# Nanobody Substitutions on the RelE Toxin: Questions and Answers

One acidic side chain stands out on this patch of the target: an aspartate on a helix, in a neighbourhood rich in lysine and arginine. A binder here has to deal with that lone acid, with the basic residues around it, and with the greasy leucines between them. The target is the addiction module toxin RelE from Bacteria, the toxin half of a toxin–antitoxin pair. The binder is a nanobody, a single antibody domain that reaches its target mostly through three loops: CDR1, CDR2 and CDR3.

Structures and outcomes alike are computed, not measured: a model builds each interface, and a score of that interface stands in for binding.

Target sequence: MKKQQPQTRAKIAHNVKLLRQHGNKLGMPHSKSLGLGLYELRIRGKEELRFFYCFTSQRTIHLLHAFKKKTLQTPQKELDLALRRMKV

Starting nanobody: QVQLQESGGGLVQPGGSLRLSCAASGSISRFNLMGWYRQVPGKERELVATISRGGVTLFADSARGRFTISRGNAKNTVYLQMNNLKPEDTAVYYCWSMDLDSDDPDTWGQGTQVTVSS

Folding the sequences together gives this model.
Amino acid sequence: MKKQQPQTRAKIAHNVKLLRQHGNKLGMPHSKSLGLGLYELRIRGKEELRFFYCFTSQRTIHLLHAFKKKTLQTPQKELDLALRRMKV
Amino acid sequence: QVQLQESGGGLVQPGGSLRLSCAASGSISRFNLMGWYRQVPGKERELVATISRGGVTLFADSARGRFTISRGNAKNTVYLQMNNLKPEDTAVYYCWSMDLDSDDPDTWGQGTQVTVSS
Repeated sequence: MKKQQPQTRAKIAHNVKLLRQHGNKLGMPHSKSLGLGLYELRIRGKEELRFFYCFTSQRTIHLLHAFKKKTLQTPQKELDLALRRMKV
Repeated sequence: QVQLQESGGGLVQPGGSLRLSCAASGSISRFNLMGWYRQVPGKERELVATISRGGVTLFADSARGRFTISRGNAKNTVYLQMNNLKPEDTAVYYCWSMDLDSDDPDTWGQGTQVTVSS
């Protein structure tokens, strides 16, 4: 994520603020529940970014994986990485 | 349009086993989660298990260790093997799919009844 443009970093900060304010009640279009405590955050724009995350027992945001989605690609390995990290 | 069809439900004694099957018809997204929810009358549906196209799984605490889930990607089939069944597993089980590339509503099957009773 350090390679992000300034506009993209501002969007990330905004969406993280929304997550802190609303927690697991944040819904579409900002966040989508994938079930069993797994969530996806989408940041649309010039670069579409996706974040897979969950909440710890201390109610903090635990980032599992983040990636840039290219058009027409299915990010199967990114999802699987997040799922495996959630098990650990 | 995608339709999901469950099968394999029924009546079983405590400690018994059932295998639920789900087949998708129509065009399903290449990037999805599939799995099973269950619902006891008067309660909300609860997610039991999910599986990615890569075969990575998550389970609810109530299912972990007793249930396994698998899928065949060529036909978008998903299976739930339920072992050591308990009366509290009695519910309608729904096959479920979520499109991860769109904001389309989740896809649900019609449900299959599982009853665990002596």

Residues are numbered sequentially along each chain as shown, not by an antibody scheme. The aspartate is the target's D80, and in the starting model the binder's S52 hydrogen-bonds to it. Each variant below is compared with the reference, meaning the best design so far. A substitution is carried forward only when the answer says so.

## L to F at position 58

The binder's L58, in CDR2, packs on the target's L36, L83 and K87. The substitution puts a larger, aromatic side chain there. Does L to F at position 58 do anything to binding at all?

Prediction: Yes, it weakens it, and by a large margin. The model finds no trustworthy placement for the variant, so there are no new contacts to read. Phenylalanine is still hydrophobic, so lost greasiness is an unlikely cause; its extra bulk is a likelier one. The reference is unchanged.

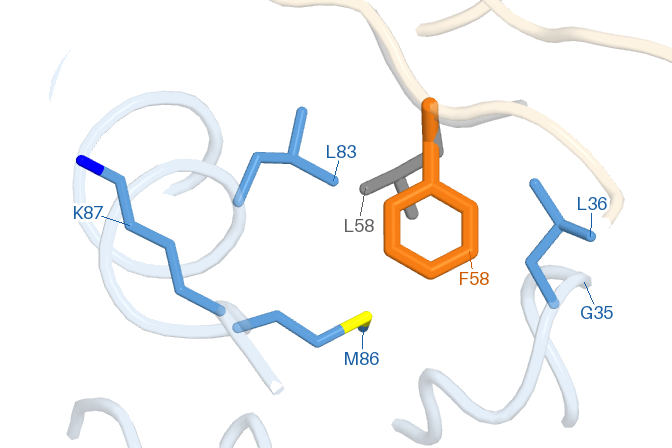
Close-up of L to F at position 58, old side chain gray and new one orange, with the target's G35, L36, L83, M86 and K87 in blue. The close-ups each come from a single predicted structure, whose polar contacts are dashed; the text counts only contacts that most of the models share.

## R to G at position 30

R30 sits in CDR1 and only grazes the target's L72 and T74. Glycine removes the whole side chain, charge included. Does R to G at position 30 weaken binding?

Prediction: No, binding looks unaffected. G30 lightly touches the target's T74 and Q76. Elsewhere, the binder's L100 now packs on the target's L79, while the backbone hydrogen bonds from D99 and S102 to the target's K32 disappear. The arginine had little contact to lose, which probably explains the small effect. The reference stays as it was.

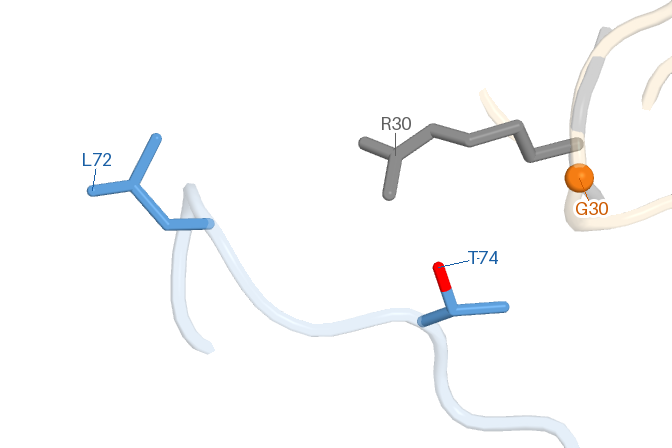
Close-up of R to G at position 30, with the target's L72 and T74.

## V to Y at position 56

V56, in CDR2, packs on the target's D80, L83 and R84. Tyrosine is much larger and carries a hydroxyl group. Is it true that V to Y at position 56 would leave binding to the target unaffected?

Prediction: No, binding would drop, and steeply. The variant has no reliable modelled pose, so its contacts cannot be described. A plausible reason is size: a small side chain suits this spot, and a bulky ring may not fit without disturbing its neighbours. The reference keeps its valine.

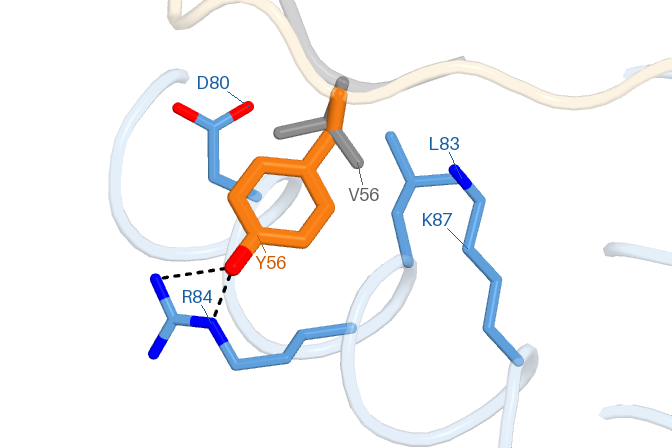
Close-up of V to Y at position 56, with the target's D80, L83, R84 and K87.

## L to E at position 100

L100 is in CDR3, where its backbone hydrogen-bonds to the target's R42 and R50. Glutamate brings a negative charge close to those two arginines. How would you characterise the impact of L to E at position 100 on the bound state?

Prediction: The bound state is strongly destabilised. No dependable pose emerges. Opposite charges might have been expected to help, but glutamate also gives up leucine's hydrophobic character, and that loss probably matters more here. The substitution is not carried forward.

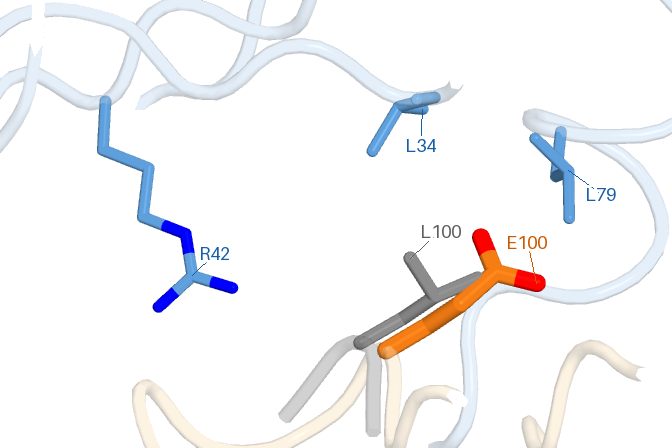
Close-up of L to E at position 100, the variant laid onto the earlier design's pose, with the target's L34, R42 and L79.

## T to W at position 57

T57, in CDR2, makes two kinds of hydrogen bond to the target's K87, one from its backbone and one from its side chain. Tryptophan swaps a small polar group for a broad aromatic one. Is the T to W variant at position 57 worth synthesizing if my goal is tighter binding?

Prediction: Yes, likely worth it. The backbone hydrogen bond to K87 remains, and the side-chain hydrogen bond gives way to packing of W57 against the same lysine. A large aromatic surface can pair well with a lysine's long, positively charged chain, which may explain the gain. W57 joins the reference.

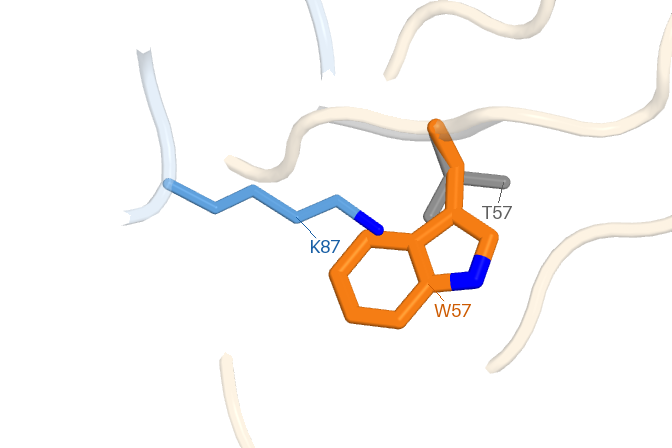
Close-up of T to W at position 57, with the target's K87.

## R to Q at position 53

R53, also in CDR2, makes only light contact with the target's Q76. Glutamine is shorter and uncharged but still polar. Suppose R to Q at position 53 were present. Would this binder become a poorer binder of the target?

Prediction: No, about as good as before. Q53 grazes Q76 much as the arginine does. With so slight a contact, the positive charge probably contributes little. The reference keeps R53.

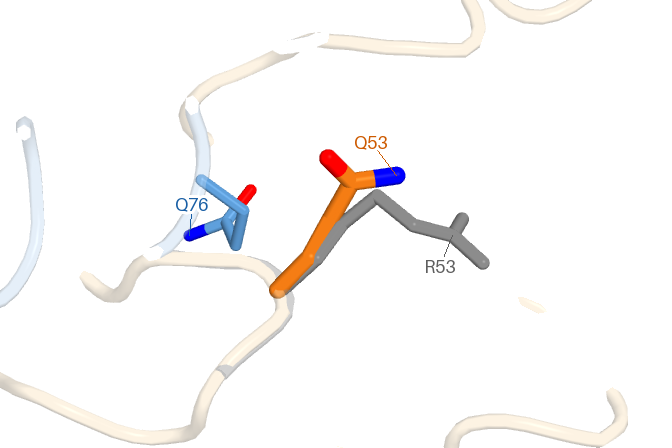
Close-up of R to Q at position 53, with the target's Q76.

## M to L at position 34

M34 belongs to CDR1 but has no steady contact with the target. Leucine is also hydrophobic, but branched where methionine is straight. Does M to L at position 34 do anything to binding at all?

Prediction: Yes, it strengthens it. Yet the new leucine has no steady target contact either, so the interface does not explain the gain. An indirect effect, through packing inside the nanobody, is possible but not shown. The substitution is carried forward, alongside W57.

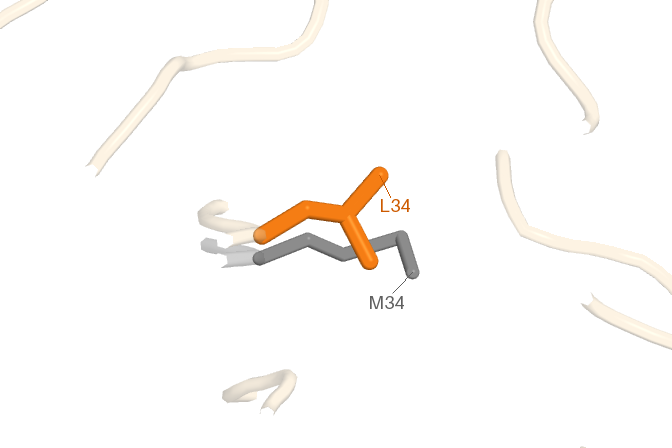
Close-up of M to L at position 34, where no target residue is close enough to be drawn.

## S to V at position 52

S52, in CDR2, hydrogen-bonds to the target's D80, the distinctive acid of this site. Valine is modest in size but has no polar group in its side chain. Does S to V at position 52 weaken binding?

Prediction: Yes, it does, and severely. The model offers no confident arrangement to inspect. The likely reason is that valine cannot replace the serine's hydrogen bond, leaving a charged aspartate facing a greasy side chain. The reference retains S52.

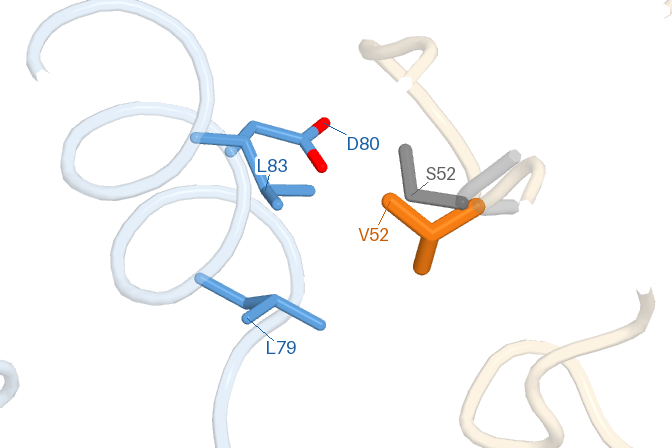
Close-up of S to V at position 52, the variant laid onto the earlier design's pose, with the target's L79, D80 and L83.

## N to G at position 32

N32, in CDR1, lightly touches the target's T74 and L79. Glycine removes its side chain. Is it true that N to G at position 32 would leave binding to the target unaffected?

Prediction: No, binding would drop, plainly though not drastically. G32 still grazes L79 but no longer reaches T74. The lost side-chain contact may account for the decline, though it was slight to begin with. The reference is unchanged.

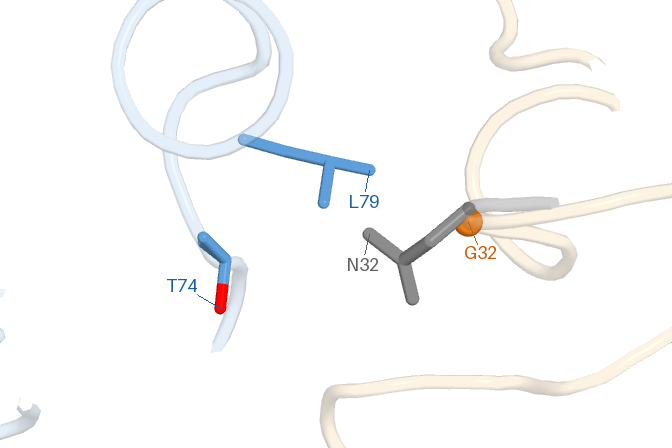
Close-up of N to G at position 32, with the target's T74 and L79.

## S to F at position 52

This variant returns to S52 and its hydrogen bond to the target's D80. Phenylalanine is large, aromatic and nonpolar. How would you characterise the impact of S to F at position 52 on the bound state?

Prediction: The bound state is strongly destabilised. Again there is no pose solid enough to interpret. Like valine, phenylalanine cannot hydrogen-bond to D80 through its side chain, so the same inference covers both variants; bulk may add to the problem here. S52 stays.

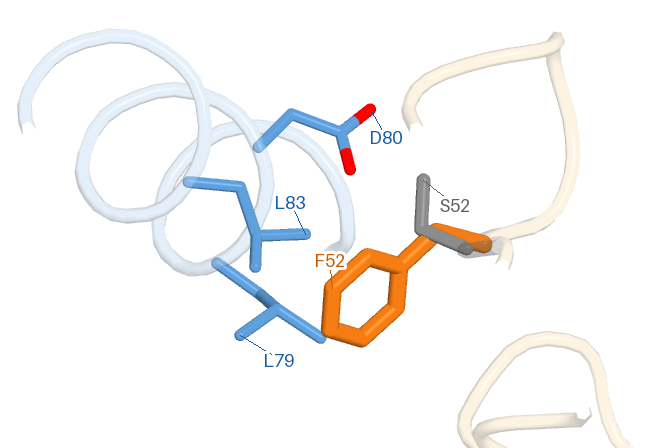
Close-up of S to F at position 52, the variant laid onto the earlier design's pose, with the target's L79, D80 and L83.

## L to M at position 100

In the current reference, the binder's L100 packs on the target's K32, L34 and F52, and its backbone hydrogen-bonds to R42. Methionine keeps the hydrophobic character but is longer and more flexible. Is the L to M variant at position 100 worth synthesizing if my goal is tighter binding?

Prediction: Yes, likely worth it. M100 keeps all of those contacts and adds packing on the target's T74. The backbone of the binder's R30 also gains a hydrogen bond to the target's Q73. The longer side chain's extra reach is a reasonable explanation. M100 enters the reference, with W57 and the binder's L34.

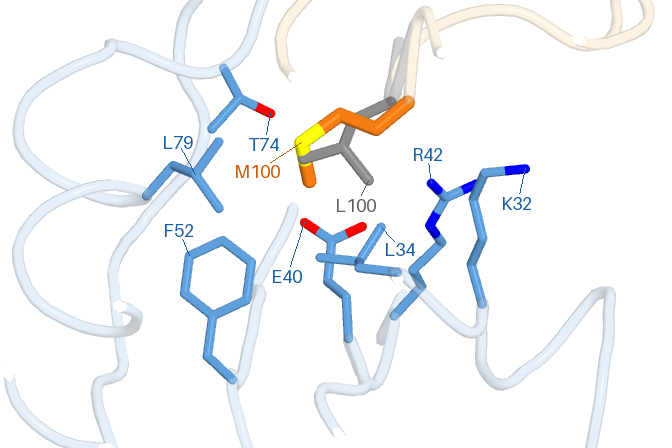
Close-up of L to M at position 100, with the target's K32, L34, E40, R42, F52, T74 and L79.

## L to V at position 33

The binder's L33, in CDR1, packs on the target's L34 and L79. Valine is also hydrophobic but shorter. Suppose L to V at position 33 were present. Would this binder become a poorer binder of the target?

Prediction: Yes, a much poorer one. The variant's pose is too uncertain to list contacts. Since greasiness is kept, the shorter reach of valine towards the two target leucines is the likelier culprit. L33 remains in the reference.

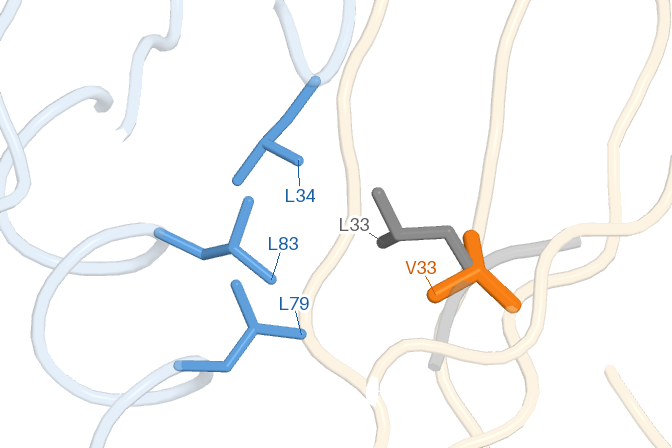
Close-up of L to V at position 33, the variant laid onto the earlier design's pose, with the target's L34, L79 and L83.

## F to L at position 59

F59 lies at the end of CDR2 and brushes the target's L36. Leucine is smaller and not aromatic. Does F to L at position 59 do anything to binding at all?

Prediction: Not really, it's neutral. L59 touches L36 just as lightly. The aromatic ring probably has too little contact here for its loss to register. F59 stays in place.

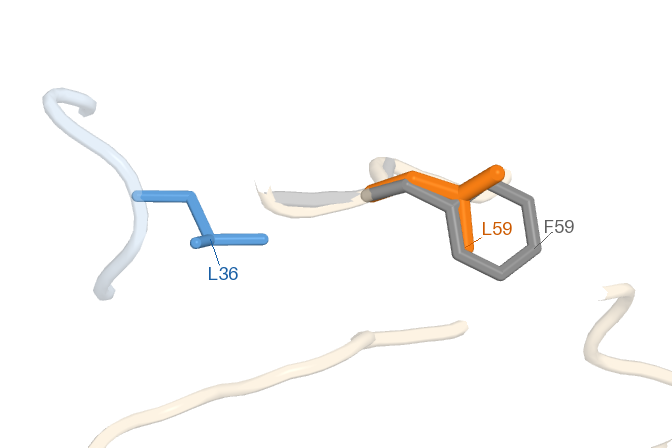
Close-up of F to L at position 59, with the target's L36.

## S to E at position 29

The backbone of S29, in CDR1, hydrogen-bonds to the target's Q73. Glutamate adds length and a negative charge. Does S to E at position 29 weaken binding?

Prediction: No, binding looks unaffected. E29 only skims Q73, its backbone hydrogen bond gone, and the neighbouring R30 loses its own backbone hydrogen bond to the same residue. Since the prediction barely moves, these bonds at the edge of the site probably contribute little. The reference keeps S29.

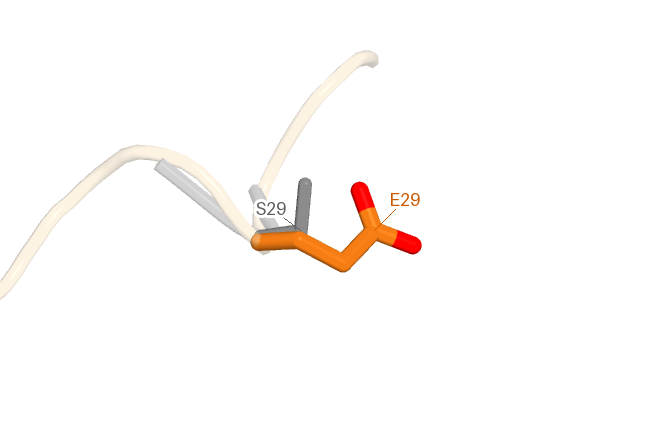
Close-up of S to E at position 29, where no target residue is close enough to be drawn.

## L to I at position 58

Back at position 58, the reference's leucine now packs on the target's L83 and M86. Isoleucine has the same size and greasiness but branches differently. Is it true that L to I at position 58 would leave binding to the target unaffected?

Prediction: No, binding would drop, though less severely than with phenylalanine. I58 packs on L36 and L83 but loses M86. Together, the two variants suggest that this spot responds to side-chain shape as well as hydrophobicity. L58 is retained.

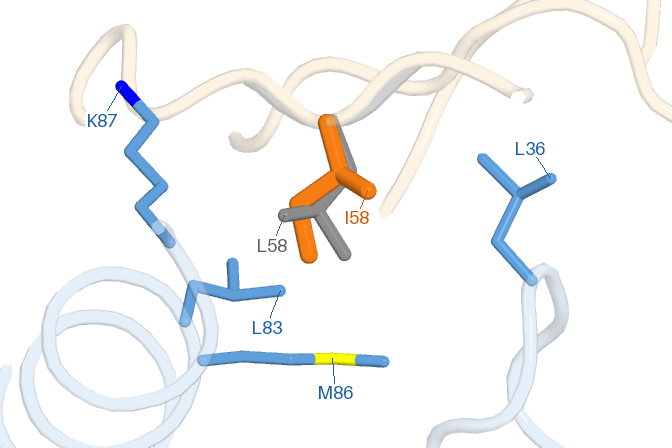
Close-up of L to I at position 58, with the target's L36, L83, M86 and K87.

## D to Y at position 101

D101, in CDR3, forms a salt bridge with the target's K69, packs on L72, Q73 and T74, and hydrogen-bonds to both the backbone and the side chain of T74. Tyrosine is large, aromatic and uncharged. How would you characterise the impact of D to Y at position 101 on the bound state?

Prediction: The bound state is strongly destabilised. Y101 packs on K69 and Q73, but the salt bridge and the hydrogen bonds to T74 are gone. M100 loses its packing on K32 and T74, and R30 its backbone bond to Q73. New contacts appear too: N32 hydrogen-bonds to Q76, M100 packs on L79, and D103 forms a salt bridge with R42. These probably fail to make up for the lost negative charge opposite K69. D101 stays.

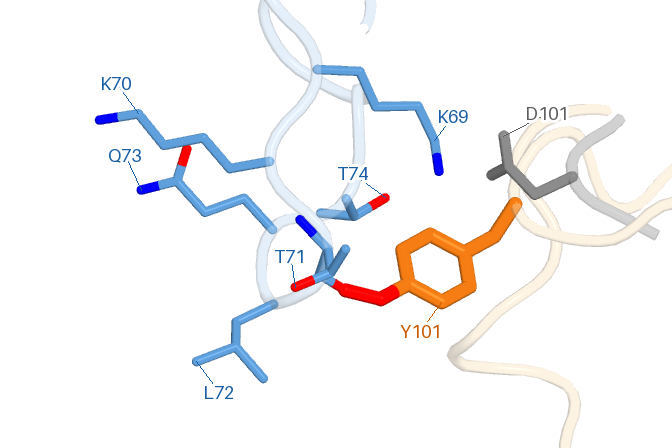
Close-up of D to Y at position 101, with the target's K69, K70, T71, L72, Q73 and T74.

## L to W at position 33

The binder's L33 still packs on the target's L34 and L79. Tryptophan is far larger than leucine. Is the L to W variant at position 33 worth synthesizing if my goal is tighter binding?

Prediction: No, it probably binds much worse. W33 keeps L34 but loses L79, and the whole modelled pose shifts. R30's backbone bond to Q73 and R53's hydrogen bond to Q76 are lost as well. With valine too short and tryptophan probably too big, leucine's intermediate size seems to suit this position. The reference holds.

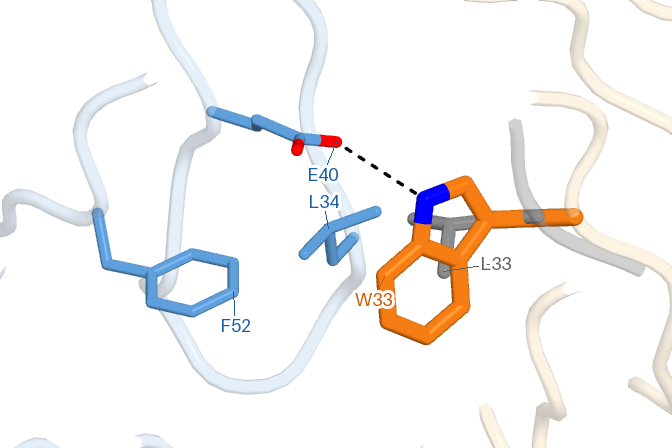
Close-up of L to W at position 33, the old binder laid onto the new pose, with the target's L34, E40 and F52.

## F to Y at position 59

F59 still only brushes the target's L36. Tyrosine keeps the ring and adds a hydroxyl. Suppose F to Y at position 59 were present. Would this binder become a poorer binder of the target?

Prediction: No, about as good as before. Y59 meets L36 just as lightly, and although R30's backbone bond to Q73 vanishes, the prediction hardly changes. As with leucine here, the contact is probably too small to matter. The reference keeps F59.

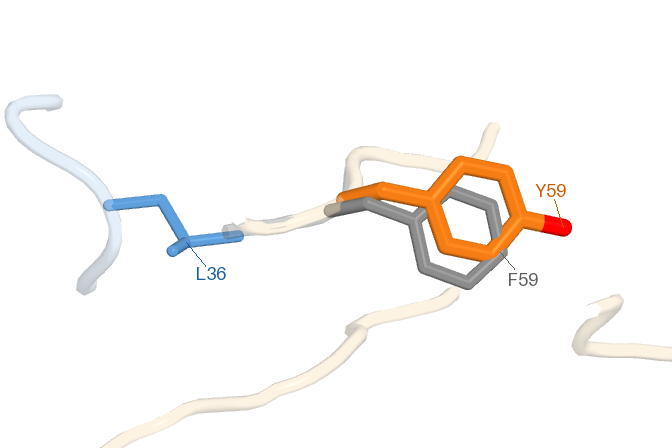
Close-up of F to Y at position 59, with the target's L36.

## The best design overall

The final reference carries three substitutions: M to L at position 34, T to W at position 57, and L to M at position 100. It is predicted to bind far better than the starting nanobody, though its modelled interface is only moderately confident.

Final nanobody: QVQLQESGGGLVQPGGSLRLSCAASGSISRFNLLGWYRQVPGKERELVATISRGGVWLFADSARGRFTISRGNAKNTVYLQMNNLKPEDTAVYYCWSMDMDSDDPDTWGQGTQVTVSS

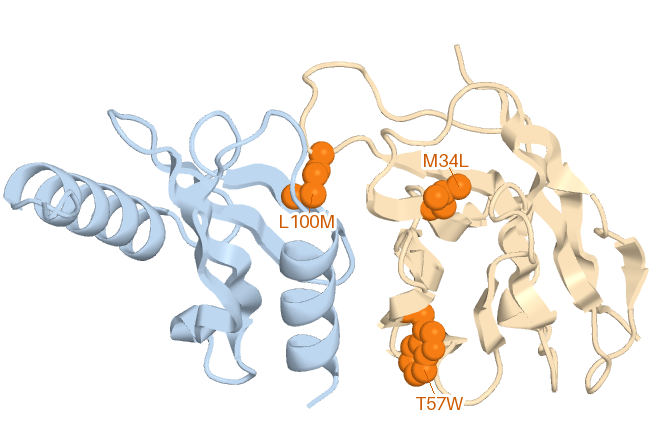
The whole final complex, target pale blue and binder pale orange, with the side chains that differ from the start shown as orange spheres.

## What this target wants from a binder

The predictions favor a nanobody that matches each part of the surface in kind. Leucine at 33 meets the target's L34 and L79, and leucine at 58 meets L83 and M86. At both positions, two other hydrophobic side chains are predicted to do worse, so greasiness alone is not enough; size and shape appear to count. Valine at 56 lies against D80, L83 and R84, and the one larger replacement tried there is strongly disfavored.

Polar positions need their own chemistry. Serine at 52 answers D80, and both nonpolar replacements are predicted to be very costly. Aspartate at 101 faces K69 and T74; losing it removes a salt bridge and hydrogen bonds together, so their separate worth is unknown.

Two positions reward more side chain. Position 57 favors tryptophan against K87, and position 100 favors a long hydrophobic residue near K32, L34, F52 and T74, but not an acid, despite the arginines nearby. Leucine at 34 also helps in the predictions, for reasons the contacts do not reveal.

At the edges, asparagine at 32 is modestly preferred over glycine, while the changes tried at 29, 30, 53 and 59 make little difference. What to avoid, then, is bulk at 33, 56 and 58, nonpolar side chains at 52, loss of the acid at 101, and a negative charge at 100. All of this is what the predictions favor; whether any of these designs really binds remains unknown.